Editing an antibody against a UPF0033 domain

The target is a UPF0033 domain-containing protein from unclassified Desulfobacteraceae, and the sequence used here may be just one domain of it. Its binding site is mostly helical, with neighbouring loops, and the binder is an antibody Fv.

Target sequence: MKRLEDAEKKSDRVLDLRGWSCPWCILKAKSLLLRMSKGQILEVLSTDPEAQINFPLILKKSKDRVIKVEQHKEYFHLFLLRG

Starting antibody: VH: EVQLVQSGAEVKKPGASVKVSCKASGYTFTLYAIYWVRQAPGQGLEWIGEINTRRGSTNFNEKFKSRATLTVDTSTSTAYLELSSLRSEDTAVYYCARPGVHFYWGQGTLVTVSS VL: DIQMTQSPSSLSASVGDRVTITCKASQNIIDDLAWFQQKPGKAPKGLIYSADILESGVPSRFSGSGSGTDFTLTISSLQPEDFATYYCQQYEKFPLTFGQGTKVEIK

Computed backbone of the complex, before any changes:
Amino acid sequence: MKRLEDAEKKSDRVLDLRGWSCPWCILKAKSLLLRMSKGQILEVLSTDPEAQINFPLILKKSKDRVIKVEQHKEYFHLFLLRG
Amino acid sequence: EVQLVQSGAEVKKPGASVKVSCKASGYTFTLYAIYWVRQAPGQGLEWIGEINTRRGSTNFNEKFKSRATLTVDTSTSTAYLELSSLRSEDTAVYYCARPGVHFYWGQGTLVTVSS
Amino acid sequence: DIQMTQSPSSLSASVGDRVTITCKASQNIIDDLAWFQQKPGKAPKGLIYSADILESGVPSRFSGSGSGTDFTLTISSLQPEDFATYYCQQYEKFPLTFGQGTKVEIK
Repeated sequence: MKRLEDAEKKSDRVLDLRGWSCPWCILKAKSLLLRMSKGQILEVLSTDPEAQINFPLILKKSKDRVIKVEQHKEYFHLFLLRG
Repeated sequence: EVQLVQSGAEVKKPGASVKVSCKASGYTFTLYAIYWVRQAPGQGLEWIGEINTRRGSTNFNEKFKSRATLTVDTSTSTAYLELSSLRSEDTAVYYCARPGVHFYWGQGTLVTVSS
Repeated sequence: DIQMTQSPSSLSASVGDRVTITCKASQNIIDDLAWFQQKPGKAPKGLIYSADILESGVPSRFSGSGSGTDFTLTISSLQPEDFATYYCQQYEKFPLTFGQGTKVEIK
């Protein structure tokens, strides 16, 4: 069994949004981001191919931003920095 | 400024169909779903369904699934609700809305179904 | 389907009163809950998303709380413009569902 936090320590929190798309994915992600400290990283799991486009565009009016995207076979990870 | 502007009021007879439009402006239309809600006189809000504006995929309240059709025209940034086989209990104000960290709502379209 | 039940169905209150409205989900919705205000003849207006996050421009006298199945909207000091009907809506699962509404009236 692989534990994300133990293996890489790339993020402070993980949110699984597989099966969700915008705008609902944004509402769910913003809720968690607002509860995090500045400089913490939220890792989002997504199956929405447009999430890589939608998250940066919607977040650009805030201090939060997408800092990294990792592609996996069936889904990908977005890393969101709490600004 | 984000706006959703709906088509005007409709009067229909039982058995007819109605098509309500919802024209969006002030944002990138394909980044957000549009959902539809109705409100019968003196009653609460009832969710009808939503449409993914980029892909055209939909989710429905099962109550409406057999009679409701949601479509979009991305070239005009317009969403449509069509409701067929109208009955008197379909008399309501129909709203479109764009969910998000700020919800935007159309002004509503009164559909009256009377014999 | 997730059923949303609001309490009370209506209430009467005076300007300056603290008003509390509850919304109960038939199953766990985490914090995937929005609150709306609607005045007669008008479209609904968003107030709160994710149970406790105010939309921009919403007065700070409005607050939300709760998680799981039990949620609360609070108006700390009721103003004349706050007399309206309030709805909760869950977005944890499709189909999306509304509470039946709570009408806040002047006493």

On the target, the site includes loop residues W20 to C22 and D48, a helical stretch from P23 to R35, and another from P49 to L57. Numbering runs sequentially along each chain and follows no antibody scheme. All structures and binding effects here are computed rather than measured, so they may be mistaken.

1. What does L to W at light-chain position 96 do? The mutant is a poorer predicted binder than the starting design, which remains the running best. The original leucine, in CDR-L3, rests against target W24. The mutant cannot be placed reliably, so its contacts are unknown, but a second bulky indole may not fit beside that tryptophan.

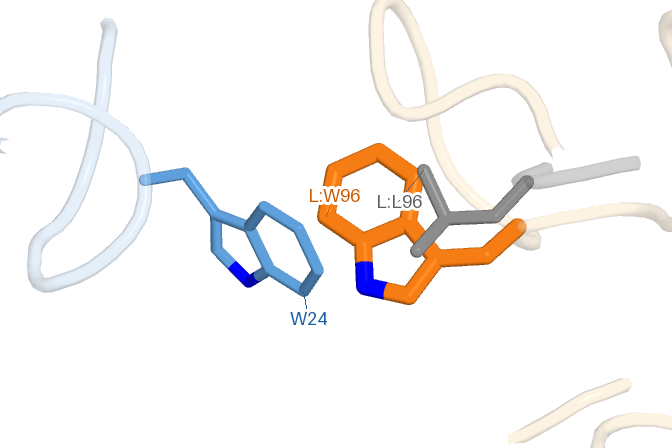
Light-chain L to W at position 96 beside target W24, with the old side chain gray, the new one orange and target residues blue. Throughout, dashed lines are the polar contacts of just the one model drawn; the discussion ignores those that don't recur across predictions.

2. How does L to Q at heavy-chain position 31 compare? Computed binding is about the same, and the edit is not kept. The CDR-H1 leucine touches target N54 and L57, while glutamine touches N54 and forms a backbone hydrogen bond with it. Elsewhere, heavy-chain Y32 leaves target I58, and light-chain D52 loses its salt bridge to target R35. Gains and losses may roughly cancel.

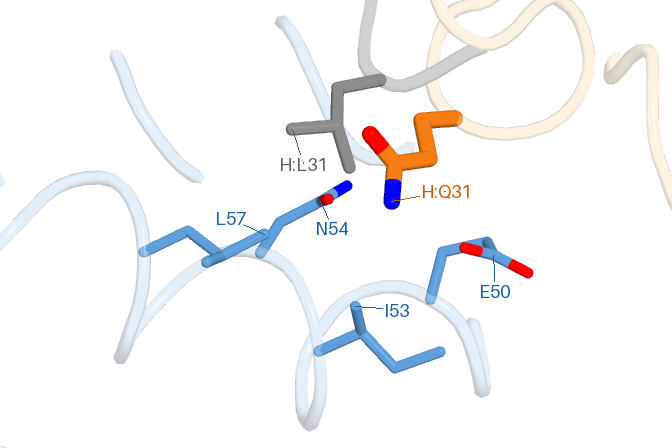
Heavy-chain L to Q at position 31, with target E50, I53, N54 and L57.

3. What follows from two light-chain edits, Y to F at position 49 and F to L at position 94? The pair comes out behind in the prediction and is dropped. Framework Y49 lies against target L27, and F94 of CDR-L3 against target W20. One edit removes a hydroxyl and the other an aromatic ring, but with no dependable pose and both made together, neither can be singled out.

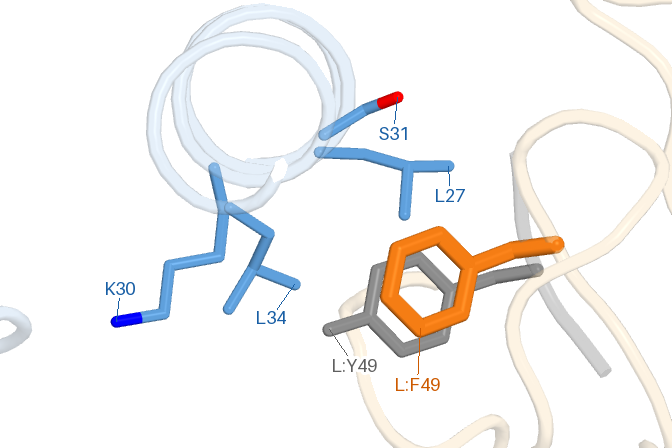
Light-chain Y to F at position 49, with target L27, K30, S31 and L34.

4. And Y to R at light-chain position 49, on its own? This edit is predicted to weaken binding, so tyrosine stays. The mutant's placement is uncertain. A flexible, charged arginine plausibly covers the hydrophobic target L27 less well than a flat ring does, and nearby target K30 carries the same charge.

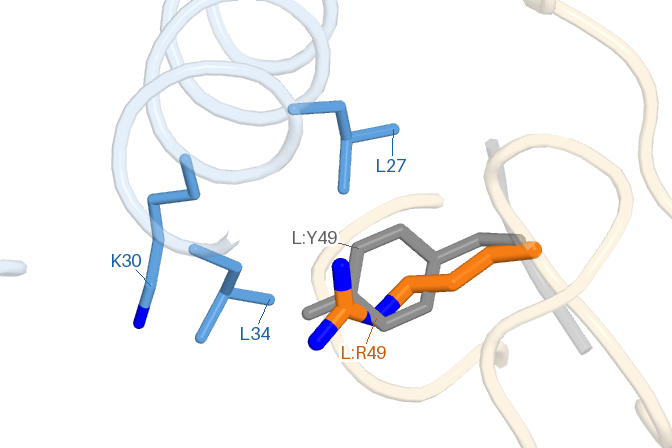
Light-chain Y to R at position 49, with target L27, K30 and L34.

5. What happens with R to P at heavy-chain position 55 plus F to V at light-chain position 94? Computed binding goes down, and neither edit is kept. Heavy-chain R55, in CDR-H2, touches target P49 and forms a salt bridge with target E50. Proline cannot supply that charge, and valine offers target W20 less surface than phenylalanine. Either loss could matter, and the model gives no reliable arrangement to help separate them.

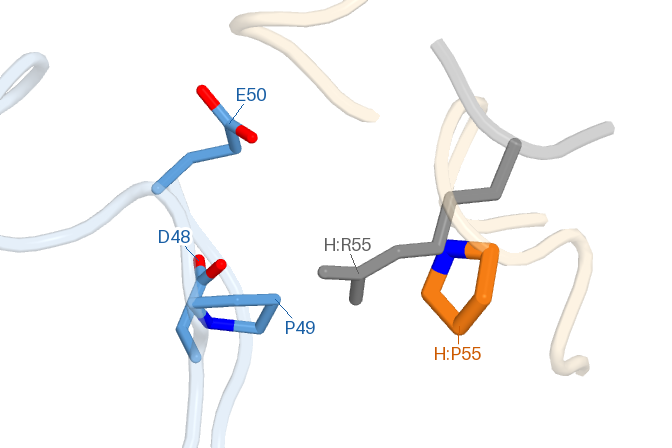
Heavy-chain R to P at position 55, with target D48, P49 and E50.

6. How does Y to R at heavy-chain position 35 fare? It ranks far worse in the prediction, leaving the running best unchanged. This CDR-H1 tyrosine is one of several side chains around target W24. No trustworthy pose emerges for the mutant, but a likely cost is putting a charge into a largely nonpolar pocket.

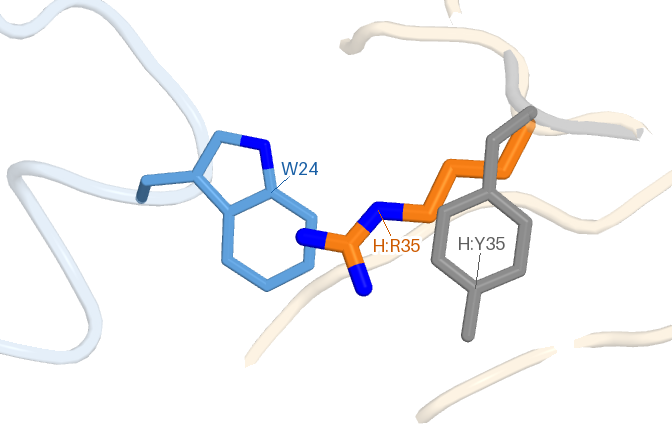
Heavy-chain Y to R at position 35 near target W24, with the mutant laid onto the earlier design's pose.

7. What about Y to L at heavy-chain position 32? The mutant is a far better predicted binder and becomes the running best. Tyrosine touches target P23 and I58, whereas leucine sits against C22 and P23. Its neighbour, heavy-chain L31, trades side-chain contact with target N54 and L57 for E50 and I53, and gains a backbone hydrogen bond to N54. Light-chain D52 loses its salt bridge to target R35. The smaller side chain probably lets CDR-H1 settle more snugly against the target.

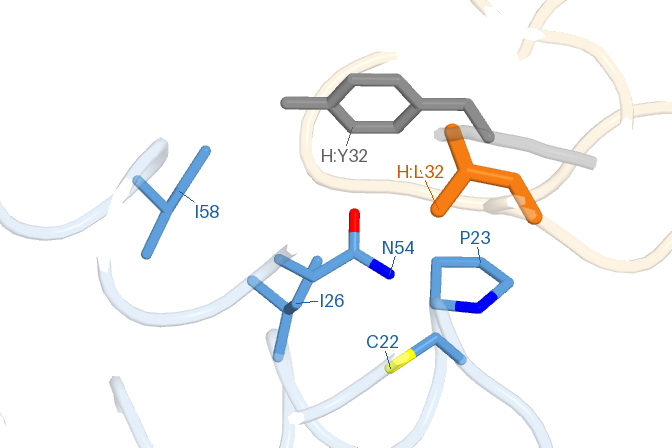
Heavy-chain Y to L at position 32, with target C22, P23, I26, N54 and I58.

8. What is the effect of P to I at heavy-chain position 99? Computed binding falls sharply, so proline stays. Both residues touch target P23 and W24 from CDR-H3, and the differences lie elsewhere. Heavy-chain L31 loses target E50, heavy-chain L32 loses target C22, and heavy-chain N52 loses a hydrogen bond to target S21. Heavy-chain L31 regains target N54, and the light-chain D52 salt bridge returns. The bulkier, branched isoleucine seems to nudge the heavy chain out of its close fit.

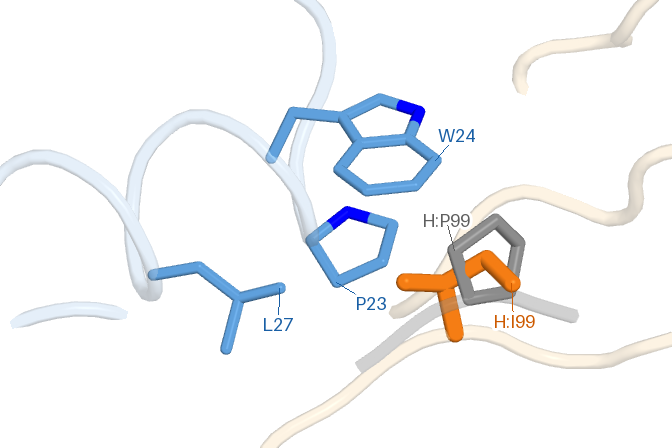
Heavy-chain P to I at position 99, with target P23, W24 and L27.

9. Where does S to R at light-chain position 50 land? It comes out far behind in the prediction and is discarded. The CDR-L2 serine only grazes target L27 and S31, while arginine makes fuller contact with S31. The contacts alone do not explain the drop, though a long positive side chain may be unwelcome near target K28 and K30.

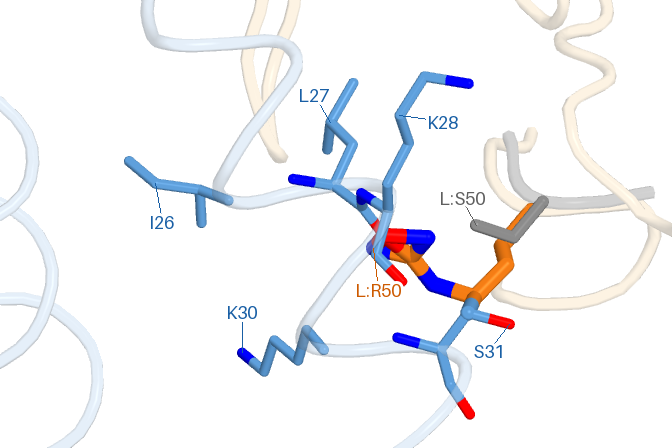
Light-chain S to R at position 50, with target I26, L27, K28, K30 and S31.

10. What does D to Y at light-chain position 32 bring? The edit is predicted to strengthen binding and joins the running best. The CDR-L1 aspartate touches target K28 and forms a salt bridge with it. Tyrosine keeps the contact without the charge pairing, and light-chain E92 also loses its salt bridge to that lysine. A ring lying along the lysine's hydrocarbon stem may be worth more than ion pairs that compete with water.

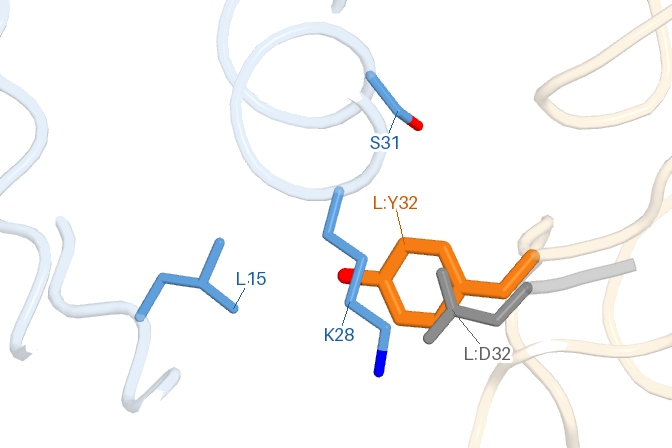
Light-chain D to Y at position 32, with target L15, K28 and S31.

11. What if that same residue goes from Y to E at light-chain position 32? The mutant ranks worse in the prediction, and tyrosine is retained. Glutamate touches target K28 and restores a salt bridge. Both acids now trail tyrosine, which suggests that this position benefits more from a broad aromatic surface than from a complementary charge.

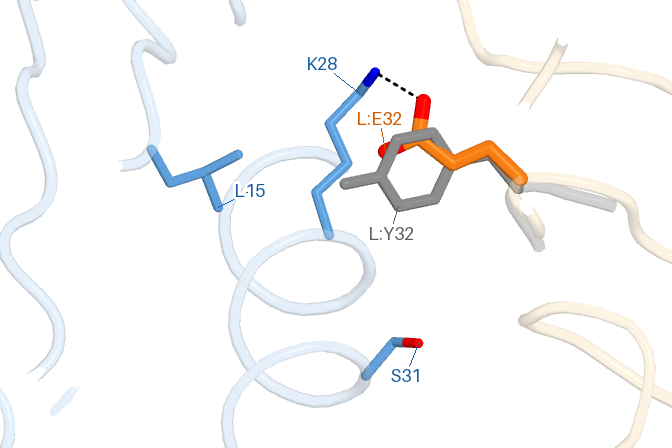
Light-chain Y to E at position 32, with target L15, K28 and S31.

12. How does Y to D at light-chain position 91 turn out? The mutant is a much poorer predicted binder and is set aside. This CDR-L3 tyrosine contacts target W24, L27 and K28, and has a backbone hydrogen bond with K28. The mutant's binding position is unresolved, but a short, charged aspartate would presumably leave much of that nonpolar surface uncovered.

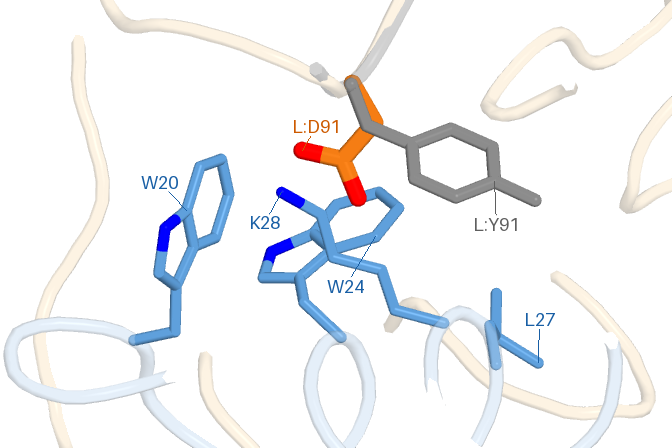
Light-chain Y to D at position 91 near target W20, W24, L27 and K28, with the mutant laid onto the earlier design's pose.

13. What comes of K to S at light-chain position 93? Computed binding hardly moves, and the running best keeps its lysine. Either residue merely brushes target W20, so this CDR-L3 side chain appears to contribute little to the interface.

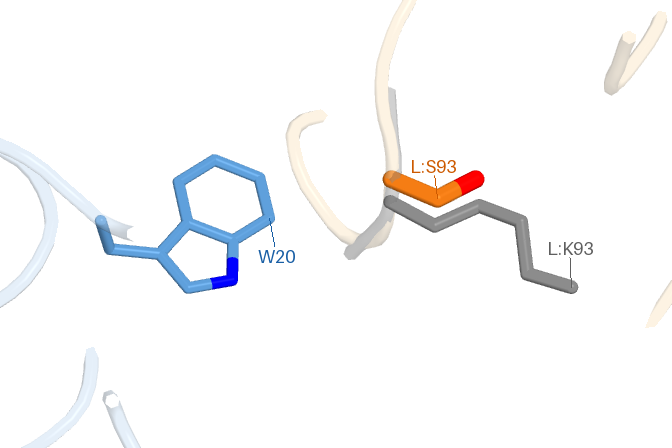
Light-chain K to S at position 93, with target W20.

14. How does P to A at heavy-chain position 99 compare? The two designs come out about level in the prediction, and proline remains. Alanine keeps the contact with target W24 and gives up the one with P23. Taken with the isoleucine mutant, this suggests that compactness matters more here than the proline ring itself.

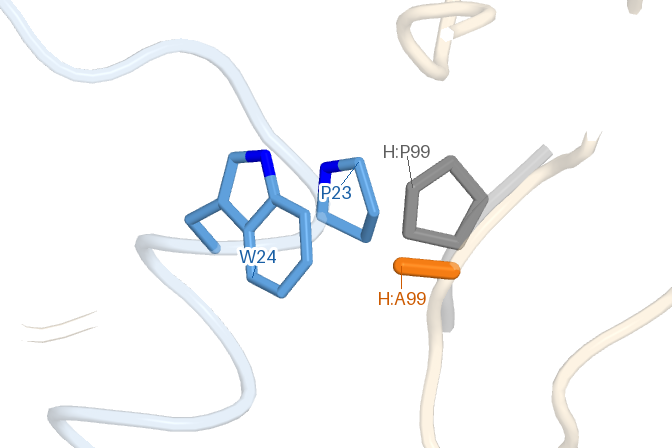
Heavy-chain P to A at position 99, with target P23 and W24.

15. What does A to W at heavy-chain position 33 do? It is predicted to weaken binding greatly and is not adopted. The CDR-H1 alanine forms a backbone-to-backbone hydrogen bond with target C22. Tryptophan instead touches target S21, C22 and P23, and hydrogen-bonds to D48 and the C22 backbone. New hydrogen bonds also link heavy-chain E50 to target S21 and light-chain S50 to the target L27 backbone. However, heavy-chain L31, L32 and N52 lose the same contacts as with isoleucine at position 99. The large ring probably disturbs a fit that its added contacts cannot replace.

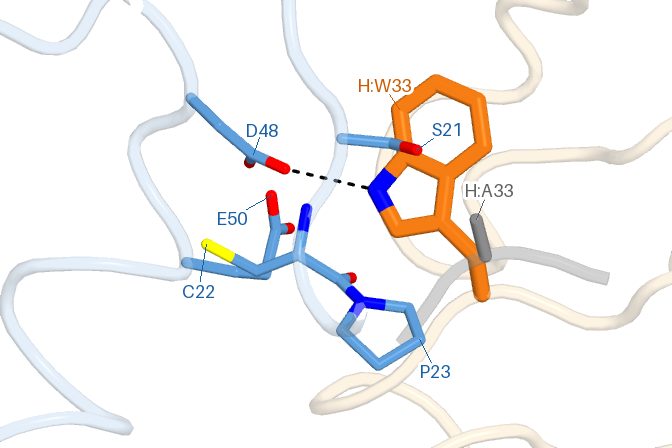
Heavy-chain A to W at position 33, with target S21, C22, P23, D48 and E50.

16. What results from two heavy-chain edits, A to V at position 33 and N to Q at position 52? Computed binding goes up, and both enter the running best. Valine preserves the backbone-to-backbone hydrogen bond with target C22. Glutamine, in CDR-H2, still touches target S21 but lacks asparagine's hydrogen bond to it, and heavy-chain R55 gains a salt bridge to target D48. Slightly larger side chains may fill the space without disrupting it, although neither edit can be credited alone.

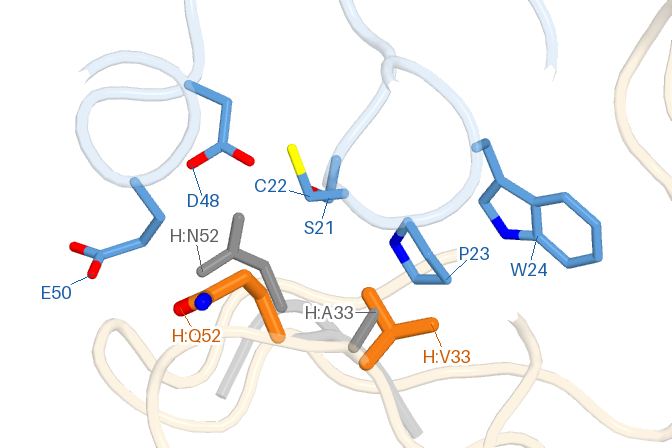
Heavy-chain A to V at position 33 and N to Q at position 52, with target S21, C22, P23, W24, D48 and E50.

The best design overall is this last mutant, a far better predicted binder than the start, with a confidently modelled interface. It carries Y to L at position 32, A to V at position 33 and N to Q at position 52 in the heavy chain, and D to Y at position 32 in the light chain.

Final antibody: VH: EVQLVQSGAEVKKPGASVKVSCKASGYTFTLLVIYWVRQAPGQGLEWIGEIQTRRGSTNFNEKFKSRATLTVDTSTSTAYLELSSLRSEDTAVYYCARPGVHFYWGQGTLVTVSS VL: DIQMTQSPSSLSASVGDRVTITCKASQNIIDYLAWFQQKPGKAPKGLIYSADILESGVPSRFSGSGSGTDFTLTISSLQPEDFATYYCQQYEKFPLTFGQGTKVEIK

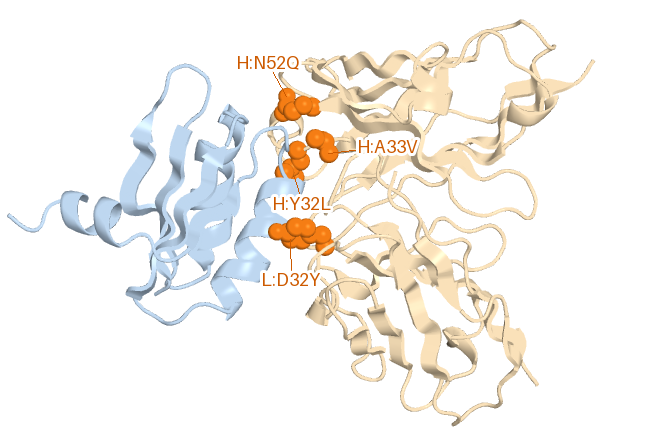
The whole final complex, with the target pale blue, the binder pale orange and side chains that differ from the start as orange spheres.

What, then, does this target want? The predictions favor a largely nonpolar enclosure for target W24, made by heavy-chain Y35, P99 and F103 and light-chain Y91 and L96, with heavy-chain E50 supplying a hydrogen bond. They favor tyrosines at light-chain positions 32, 49 and 91 over target L27 and K28, and the best design retains light-chain F94 against target W20. Near target C22 and P23, they favor leucine at heavy-chain position 32, a modest side chain with its backbone hydrogen bond intact at position 33, and a compact residue at position 99.

Charge pairs persist at the edges, where heavy-chain R54 and R55 meet target E50 and D48, and light-chain D31 meets target R35. The predictions argue against swapping the contacting tyrosines at heavy-chain position 35 or light-chain positions 32, 49 and 91 for charged residues, and against arginine at light-chain position 50. They also disfavor bulk at heavy-chain positions 33 and 99 and light-chain position 96, even where a larger side chain offers new contacts.